The target is a STAS/SEC14 domain-containing protein from Adhaeribacter.

Target sequence: MIYFDKPFATIELEQENNLLVLTWHGFANSEEFQEARTKAVQLSRLHGIKRWVSNMKEMKAIRQADQEWSVNTWLPEFLTLNIEKWAIVVSDDMFNQMAMSSMMSKMRPRLPYPVEYFQDVNAARNWAVR

Starting binder sequence: SSDEELEKYTSIPRAKAKIVKDWLEDSLLKGDPEAAEKLKKLLSKDKKFAKKLKKQLEDNPEIVFEAYYGDVPDYEEKYEEFKKEVKDVFKGQ

Predicted complex (target, then binder):
Amino acid sequence: MIYFDKPFATIELEQENNLLVLTWHGFANSEEFQEARTKAVQLSRLHGIKRWVSNMKEMKAIRQADQEWSVNTWLPEFLTLNIEKWAIVVSDDMFNQMAMSSMMSKMRPRLPYPVEYFQDVNAARNWAVR
Amino acid sequence: SSDEELEKYTSIPRAKAKIVKDWLEDSLLKGDPEAAEKLKKLLSKDKKFAKKLKKQLEDNPEIVFEAYYGDVPDYEEKYEEFKKEVKDVFKGQ
Repeated sequence: MIYFDKPFATIELEQENNLLVLTWHGFANSEEFQEARTKAVQLSRLHGIKRWVSNMKEMKAIRQADQEWSVNTWLPEFLTLNIEKWAIVVSDDMFNQMAMSSMMSKMRPRLPYPVEYFQDVNAARNWAVR
Repeated sequence: SSDEELEKYTSIPRAKAKIVKDWLEDSLLKGDPEAAEKLKKLLSKDKKFAKKLKKQLEDNPEIVFEAYYGDVPDYEEKYEEFKKEVKDVFKGQ
């Protein structure tokens, strides 16, 4: 079921699989980026979601301020969810890849959960729900 | 390790990513031409990387500029400088 559907991002929940799929579409400015990431945490808390797919395949560069916001502001809220698995579909855009590498270098040591990388959303989803 | 797994799926090795990042952060904002020269050397030695970086910058220069410089004063002036800098580092590519 779709719970958030904007030009910049879509959030789908598969509650039977305890799964949230956050799909990014192109470039999101700070208001858009922070809205989608905040909503995903709120929906996860409300519905008891423990499995995440971040589909970044079509995502473009991420603003440096939002990379900093993700590590400093968003991550503490994300950590309260006690996620079990986080699958990430890697973007084709090298500026997004650079942003993800920078953020994950700071976030990954604080994540007590498996994080795995994929090129394909179906593979990511199948891993996340097992 | 997760960093090694992520690099398997990316088109940019960490050493090259640092050169590109230093250019984006240091060349325009700090006035450091050494970052631009390091990037030019990389582009001359790795033509596949140069072609890919050029394409991804030229397809959406405003997106890359916004990501790195969206909050700077004199936004319009800096964007014109960024476009000139992009042309300069890819001269001869």

All structures and outcomes here are computed predictions, and none has been confirmed by experiment.

## Step 1

What happens on changing the binder's valine 20 to isoleucine, glutamate 66 to tyrosine and tyrosine 68 to histidine? Val20 touches target Met98, Glu66 meets target Phe27 and pairs with Arg63, and Tyr68 rests against target Gln64.

The design ranks about the same, so the start remains the running best. Ile20 keeps its contact, His68 hydrogen-bonds to Gln64, and Tyr66 lies against Phe27 and Arg63. The new contacts may offset the lost salt bridge.

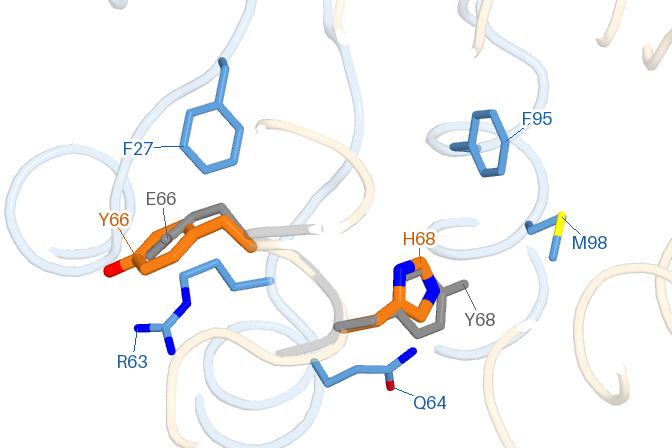
Glutamate 66 to tyrosine and tyrosine 68 to histidine, old side chains gray and new orange, with target residues including Phe27, Arg63 and Gln64 in blue. In every panel, a dashed line is a polar contact in that particular model; the description keeps to bonds found in a majority of the models.

## Step 2

What about serine 2 to phenylalanine, leucine 6 to tyrosine, serine 11 to threonine and lysine 52 to glutamate? On the target, Ser2 touches Arg108, Leu6 sits among Val90, Met100, Ser101 and Tyr117, Ser11 hydrogen-bonds to Gln97, and Lys52 meets Met94.

Predicted binding is stronger, and all four changes enter the running best. Phe2 adds target Met104 and Tyr117, while Tyr6 keeps leucine's partners and hydrogen-bonds to the Gln97 backbone. Thr11 and Glu52 preserve the old contacts. The rings plausibly cover this largely hydrophobic surface better, though no change is tested alone.

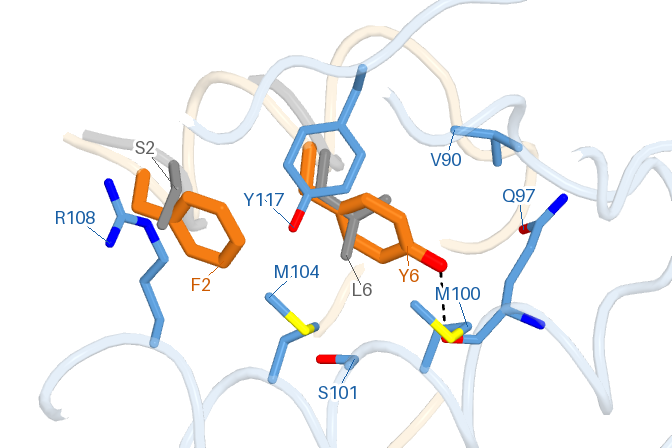
Leucine 6 to tyrosine and serine 2 to phenylalanine, with target Gln97, Met104 and Tyr117.

## Step 3

How does the binder fare with phenylalanine 2 to leucine, glutamate 52 to lysine, isoleucine 63 to aspartate and glycine 70 to threonine? Their target partners are Met104, Arg108 and Tyr117 for Phe2, Met94 for Glu52, Phe27 and Lys60 for Ile63, and marginally Arg63 for Gly70.

It ranks worse than the running best. Leu2 finds no lasting partner, Asp63 loses Lys60, and binder Asp71 loses its salt bridge to Arg63. Reduced hydrophobic coverage is a likely cause.

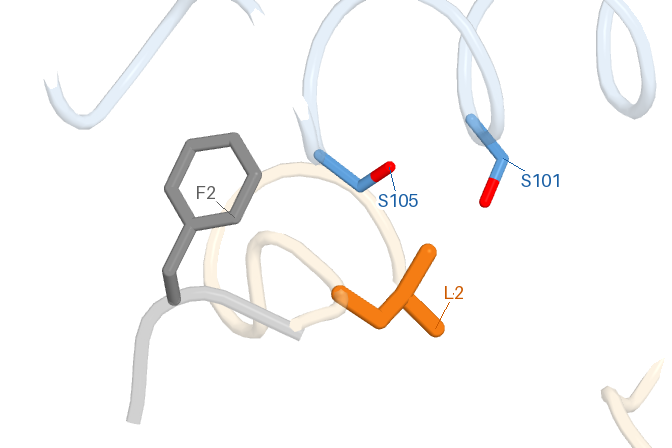
Phenylalanine 2 to leucine near target Ser101 and Ser105, with the old binder overlaid on the new pose.

## Step 4

What follows from glutamate 25 to glutamine, glutamine 56 to serine and isoleucine 63 to glutamate? Glu25 hydrogen-bonds to target Gln64, Gln56 bonds to the target backbone at Asp92 and Met94, and Ile63 touches target Phe27 and Lys60.

Predicted binding is far weaker. Gln25 only grazes Gln64, Ser56 touches target Phe95 without the backbone bonds, and Glu63 keeps just Phe27. Serine is probably too short to replace glutamine, although the other losses may matter too.

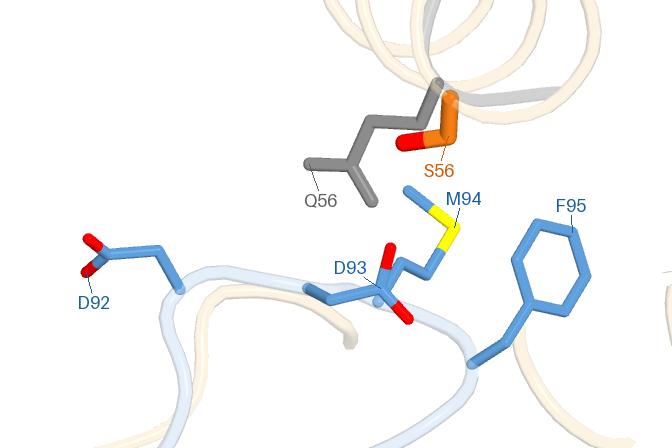
Glutamine 56 to serine, with target Asp92, Asp93, Met94 and Phe95.

## Step 5

What if the changes are tyrosine 6 to phenylalanine, tyrosine 9 to lysine, leucine 28 to phenylalanine and leucine 57 to phenylalanine? Tyr6 bonds to target Gln97, Tyr9 covers target Val90 and Tyr117 through Gln119, and Leu57 meets target Phe95. Leu28 has no regular partner.

This combination ranks worse. Phe6 stays in place without the hydrogen bond, Lys9 loses target Phe118, Phe57 still meets Phe95, and Phe28 remains off the interface. These modest differences do not single out a cause.

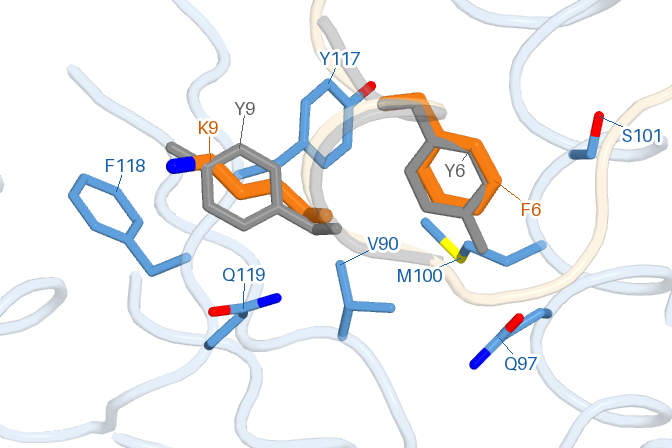
Tyrosine 6 to phenylalanine and tyrosine 9 to lysine, with target Val90, Gln97 and Tyr117.

## Step 6

Where do tyrosine 6 to alanine, tyrosine 9 to leucine and lysine 21 to histidine lead? Both tyrosines lie against target Val90 and Tyr117, while Lys21 brushes target Met98 and Ser102.

They lead to weaker predicted binding. Ala6 makes only a backbone hydrogen bond to target Ser101, Leu9 moves onto target Met100, Ser101 and Met104, and His21 stays peripheral. The first helix seems to slide, with leucine only partly filling the space Tyr6 leaves.

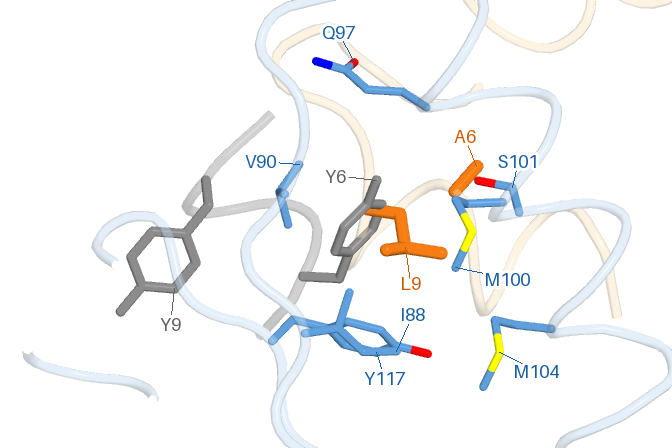
Tyrosine 9 to leucine and tyrosine 6 to alanine, old binder overlaid, with target Met100, Ser101 and Tyr117.

## Step 7

What comes of glutamate 7 to leucine, tyrosine 9 to lysine and proline 61 to isoleucine? Only Tyr9 consistently touches the target, at Val90, Tyr117, Phe118 and Gln119.

The design ranks better and becomes the running best, carrying all three changes. Leu7 reaches target Ser101, Lys9 keeps Val90 and Tyr117 while its backbone bonds to Gln119, and Ile61 stays off the interface. Binder Phe2 moves to target Met98, and binder Asp3 gains backbone hydrogen bonds with Ser101. This reseating of the binder's N-terminus may explain the gain.

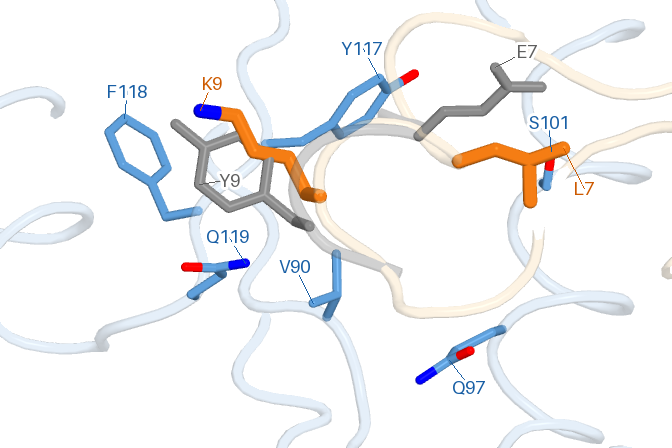
Tyrosine 9 to lysine and glutamate 7 to leucine, with target Ser101, Tyr117 and Gln119.

## Step 8

How do phenylalanine 2 to tryptophan, glutamate 5 to arginine, leucine 7 to alanine and isoleucine 63 to alanine compare? On the target, Phe2 touches Met98, Ser101 and Ser102, Glu5 touches Tyr117, Leu7 meets Ser101, and Ile63 meets Phe27 and Lys60.

Predicted binding weakens. Trp2 moves to target Arg108, and Arg5 pairs with target Glu116 but sits near the similarly charged Arg108. Ala7 loses contact and Ala63 keeps only Phe27. Binder Asp3 loses its bonds to Ser101, suggesting an unseated N-terminus.

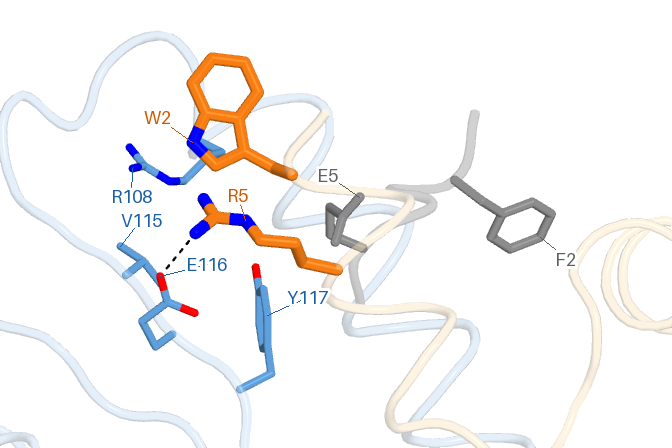
Phenylalanine 2 to tryptophan and glutamate 5 to arginine, old binder overlaid, with target Arg108 and Glu116.

## Step 9

What is the effect of tyrosine 6 to threonine, alanine 17 to tyrosine, glutamine 56 to tryptophan and tyrosine 68 to phenylalanine? Tyr6 fills the patch around target Met100, Ala17 touches target Met98, Gln56 bonds to the target backbone, and Tyr68 meets target Gln64.

The result ranks far worse. The binder shifts, and Thr6 holds nothing. Tyr17 bonds to the Met98 backbone, Trp56 bonds to target Asp93, and Phe68 keeps Gln64. These contacts apparently cannot replace those of Tyr6 and Gln56.

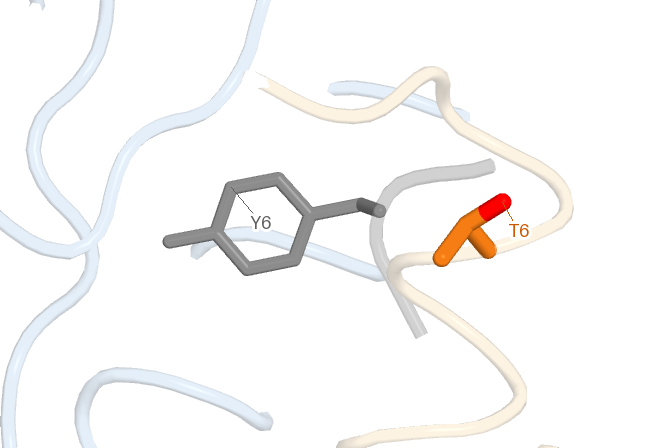
Tyrosine 6 to threonine, old binder overlaid, with no target residue near enough to draw.

## Step 10

What do asparagine 60 to serine, glutamate 66 to asparagine, alanine 67 to glycine and aspartate 71 to phenylalanine do? Binder Asn60 touches target Lys60, Glu66 and Asp71 form salt bridges with target Arg63, and Ala67 shares a backbone hydrogen bond with target Gln64.

They weaken predicted binding. Asn66 hydrogen-bonds to Arg63 and Gly67 keeps its bond, but Ser60 and Phe71 hardly reach the target. Leaving Arg63 without an acidic partner may be costly, and glycine may loosen the helix.

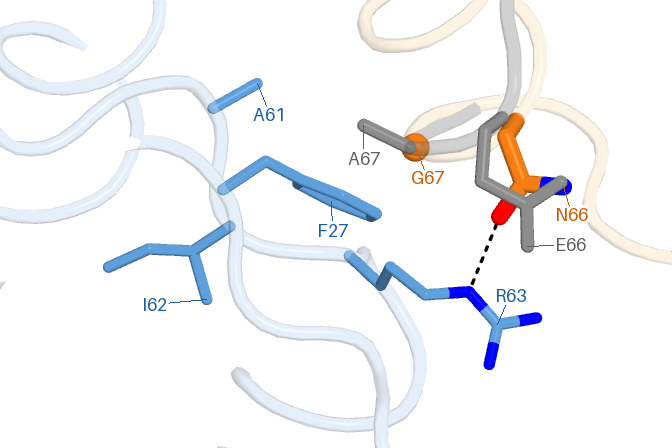
Alanine 67 to glycine and glutamate 66 to asparagine, with target Phe27 and Arg63.

## Step 11

What about glutamate 52 to isoleucine, isoleucine 63 to aspartate, alanine 67 to isoleucine and aspartate 71 to glutamate? Their target partners are, in order, Met94, Phe27 with Lys60, the Gln64 backbone, and Arg63.

Predicted binding is much weaker. Ile52 keeps Met94, Asp63 keeps only Phe27, and Glu71 loses the salt bridge. Ile67 presses against target Ala61, Ile62 and Arg63 without the backbone bond, so its bulk may hold the chains apart.

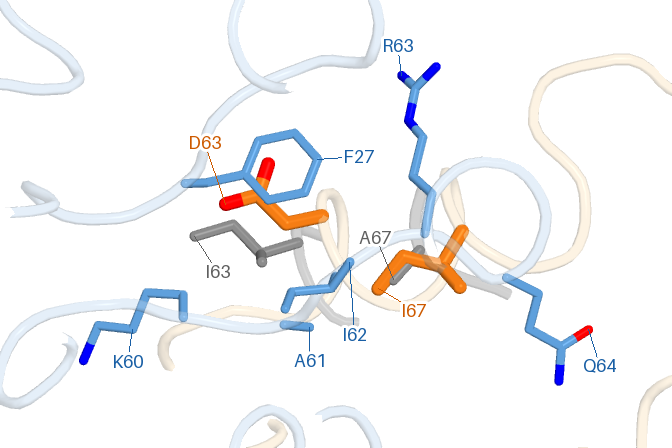
Alanine 67 to isoleucine and isoleucine 63 to aspartate, with target Phe27 and Lys60 through Gln64.

## Step 12

How does the design respond to lysine 9 to arginine, valine 20 to tyrosine, alanine 67 to glycine and tyrosine 68 to threonine? Lys9 lies along target Val90 and Tyr117, Val20 touches target Met98, and Ala67 and Tyr68 engage target Gln64.

It ranks far worse. Arg9 bonds to the Tyr117 backbone, Gly67 keeps its bond, and Thr68 scarcely reaches Gln64. Tyr20 gains target Phe95 as binder Leu24 loses it. Crowding there and a more flexible helix at Gly67 are possible causes.

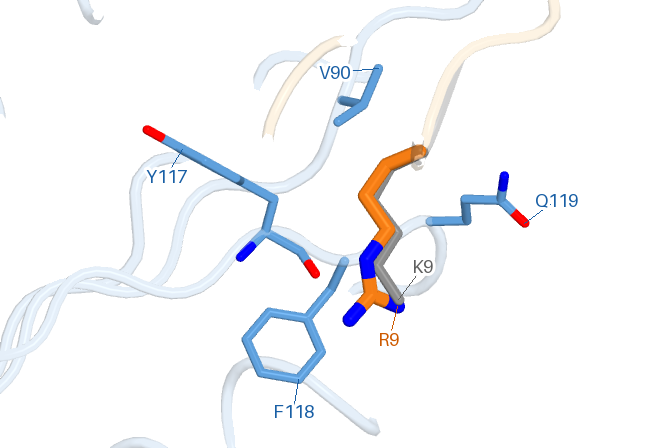
Lysine 9 to arginine, with target Val90, Tyr117, Phe118 and Gln119.

## Step 13

What happens with aspartate 3 to isoleucine, tyrosine 6 to phenylalanine and leucine 7 to glutamine? Asp3 hydrogen-bonds to target Ser101 and Tyr117 and pairs with target Arg108. Tyr6 occupies the Met100 patch, and Leu7 touches Ser101.

Predicted binding is weaker. Phe6 retains tyrosine's contacts, whereas Ile3 and Gln7 lose hold of the target, making those two the likelier causes.

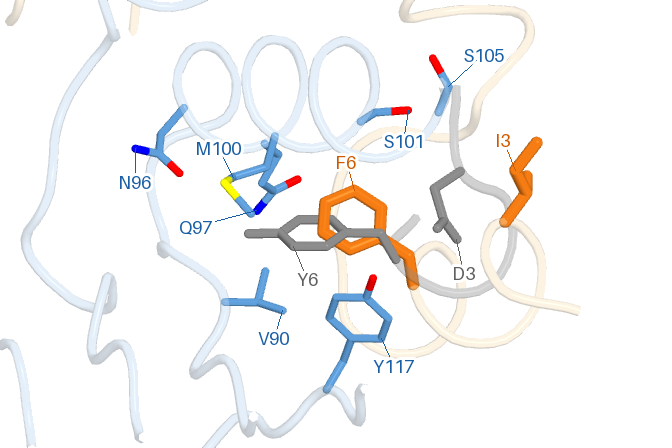
Tyrosine 6 to phenylalanine and aspartate 3 to isoleucine, with target Met100, Ser101 and Tyr117.

## Step 14

And aspartate 3 to histidine, tyrosine 68 to phenylalanine and aspartate 71 to histidine? Asp3 and Asp71 pair with target Arg108 and Arg63 respectively, and Tyr68 touches target Gln64.

This version ranks far worse. His3 merely touches target Ser101, His71 skims Arg63, and Phe68 keeps Gln64. Removing negative charge opposite both arginines, along with Asp3's hydrogen bonds, probably contributes.

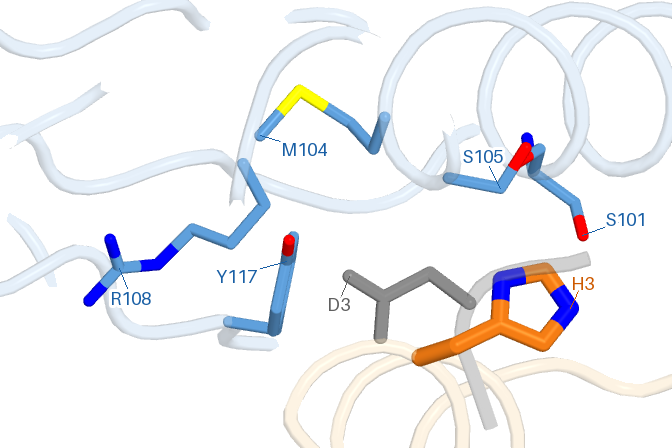
Aspartate 3 to histidine, with target Ser101, Arg108 and Tyr117.

## Step 15

What results from phenylalanine 2 to tyrosine, leucine 7 to glutamine and glutamate 66 to lysine? Phe2 and Leu7 both touch target Ser101, while Glu66 meets target Phe27 and Arg63.

The design ranks worse. Tyr2 moves to target Arg108 and Pro109, Gln7 only brushes Ser101, and binder Asp3 loses its bonds there. Lys66 keeps Phe27 without the salt bridge. Both the displaced N-terminus and the reversed charge could contribute.

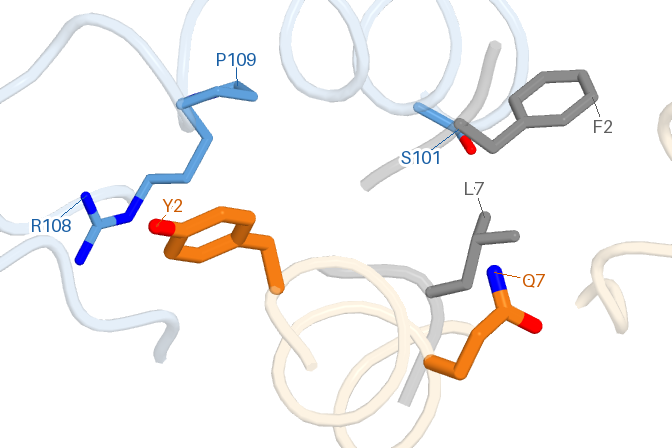
Phenylalanine 2 to tyrosine and leucine 7 to glutamine, old binder overlaid, with target Ser101, Arg108 and Pro109.

## Step 16

How do phenylalanine 2 to tyrosine, tyrosine 6 to phenylalanine, aspartate 22 to serine and tryptophan 23 to phenylalanine fare? Phe2 touches target Met98, Ser101 and Ser102, and Tyr6 covers the Met100 patch. The other two lie off the interface.

Predicted binding is essentially unchanged, and the running best stands. Tyr2 and Phe6 keep the same partners, suggesting that the rings matter more than a hydroxyl. Tyr2 stays seated with Leu7 present, hinting that losing leucine helps displace it in step 15.

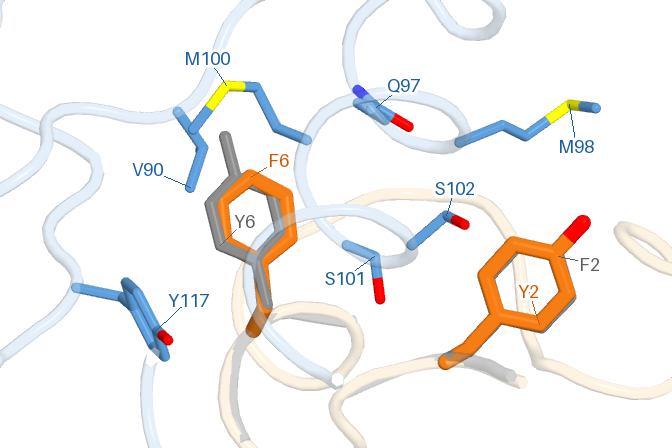
Tyrosine 6 to phenylalanine and phenylalanine 2 to tyrosine, with target Met98, Met100, Ser101 and Tyr117.

## Step 17

What follows from serine 1 to threonine, tyrosine 6 to glutamine, threonine 11 to tyrosine and isoleucine 63 to tyrosine? Ser1 grazes target Ser102 and Ser105, and Thr11 grazes target Met94 and Gln97. Tyr6 fills the Met100 patch, and Ile63 meets target Phe27 and Lys60.

Predicted binding is far weaker. The binder shifts, and Thr1 and Gln6 make only glancing contact. Tyr11 reaches target Val90 and Gln97, and Tyr63 keeps isoleucine's partners. As in steps 6 and 9, losing the ring at position 6 is a likely cause.

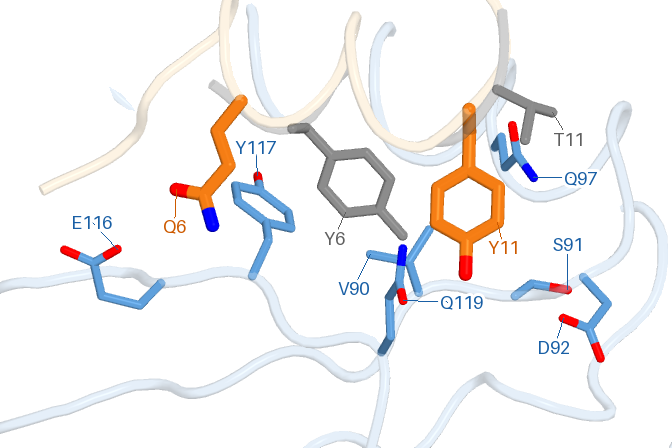
Tyrosine 6 to glutamine and threonine 11 to tyrosine, old binder overlaid, with target Val90, Gln97 and Tyr117.

## The overall best

The design from step 7 ranks far better than the start, and its interface is predicted with confidence. It carries Phe2, Tyr6, Thr11 and Glu52 from step 2, plus Leu7, Lys9 and Ile61.

Final sequence: SFDEEYLKKTTIPRAKAKIVKDWLEDSLLKGDPEAAEKLKKLLSKDKKFAKELKKQLEDNIEIVFEAYYGDVPDYEEKYEEFKKEVKDVFKGQ

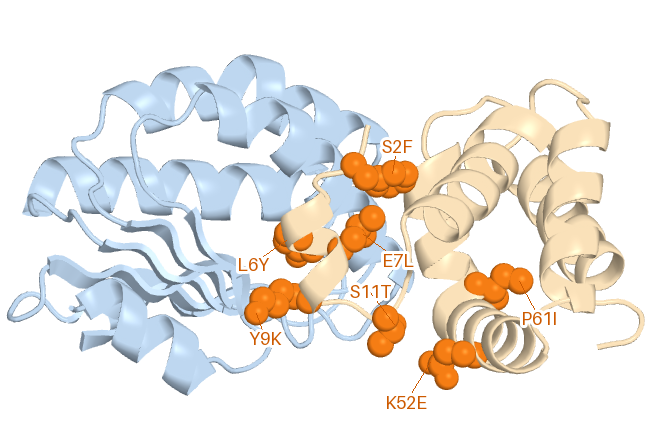
The final complex, target pale blue and binder pale orange, with side chains that differ from the start as orange spheres.

## What does this target want from a binder?

The predictions favor an aromatic ring at binder position 6, set among target Val90, Gln97, Met100, Ser101 and Tyr117. Nearby, they favor phenylalanine or tyrosine at 2, leucine at 7, and aspartate at 3 to engage target Ser101, Arg108 and Tyr117.

In the middle, the binder's hydrophobic Ile12, Val20, Leu24, Phe49, Leu53, Leu57 and Val64 cover target Met94, Phe95 and Met98, while Gln56 bonds to the target backbone. At the far end, the predictions favor isoleucine at 63 against target Phe27 and Lys60, a small alanine at 67 beside the target's Gln64 backbone, and an acidic partner for target Arg63, especially Asp71.

Because the changes come in groups, these preferences are inferences. The predictions argue against a nonaromatic residue at binder position 6, replacing Asp3, Leu7 or Gln56, an acid at 63, and glycine or a bulky branched side chain at 67.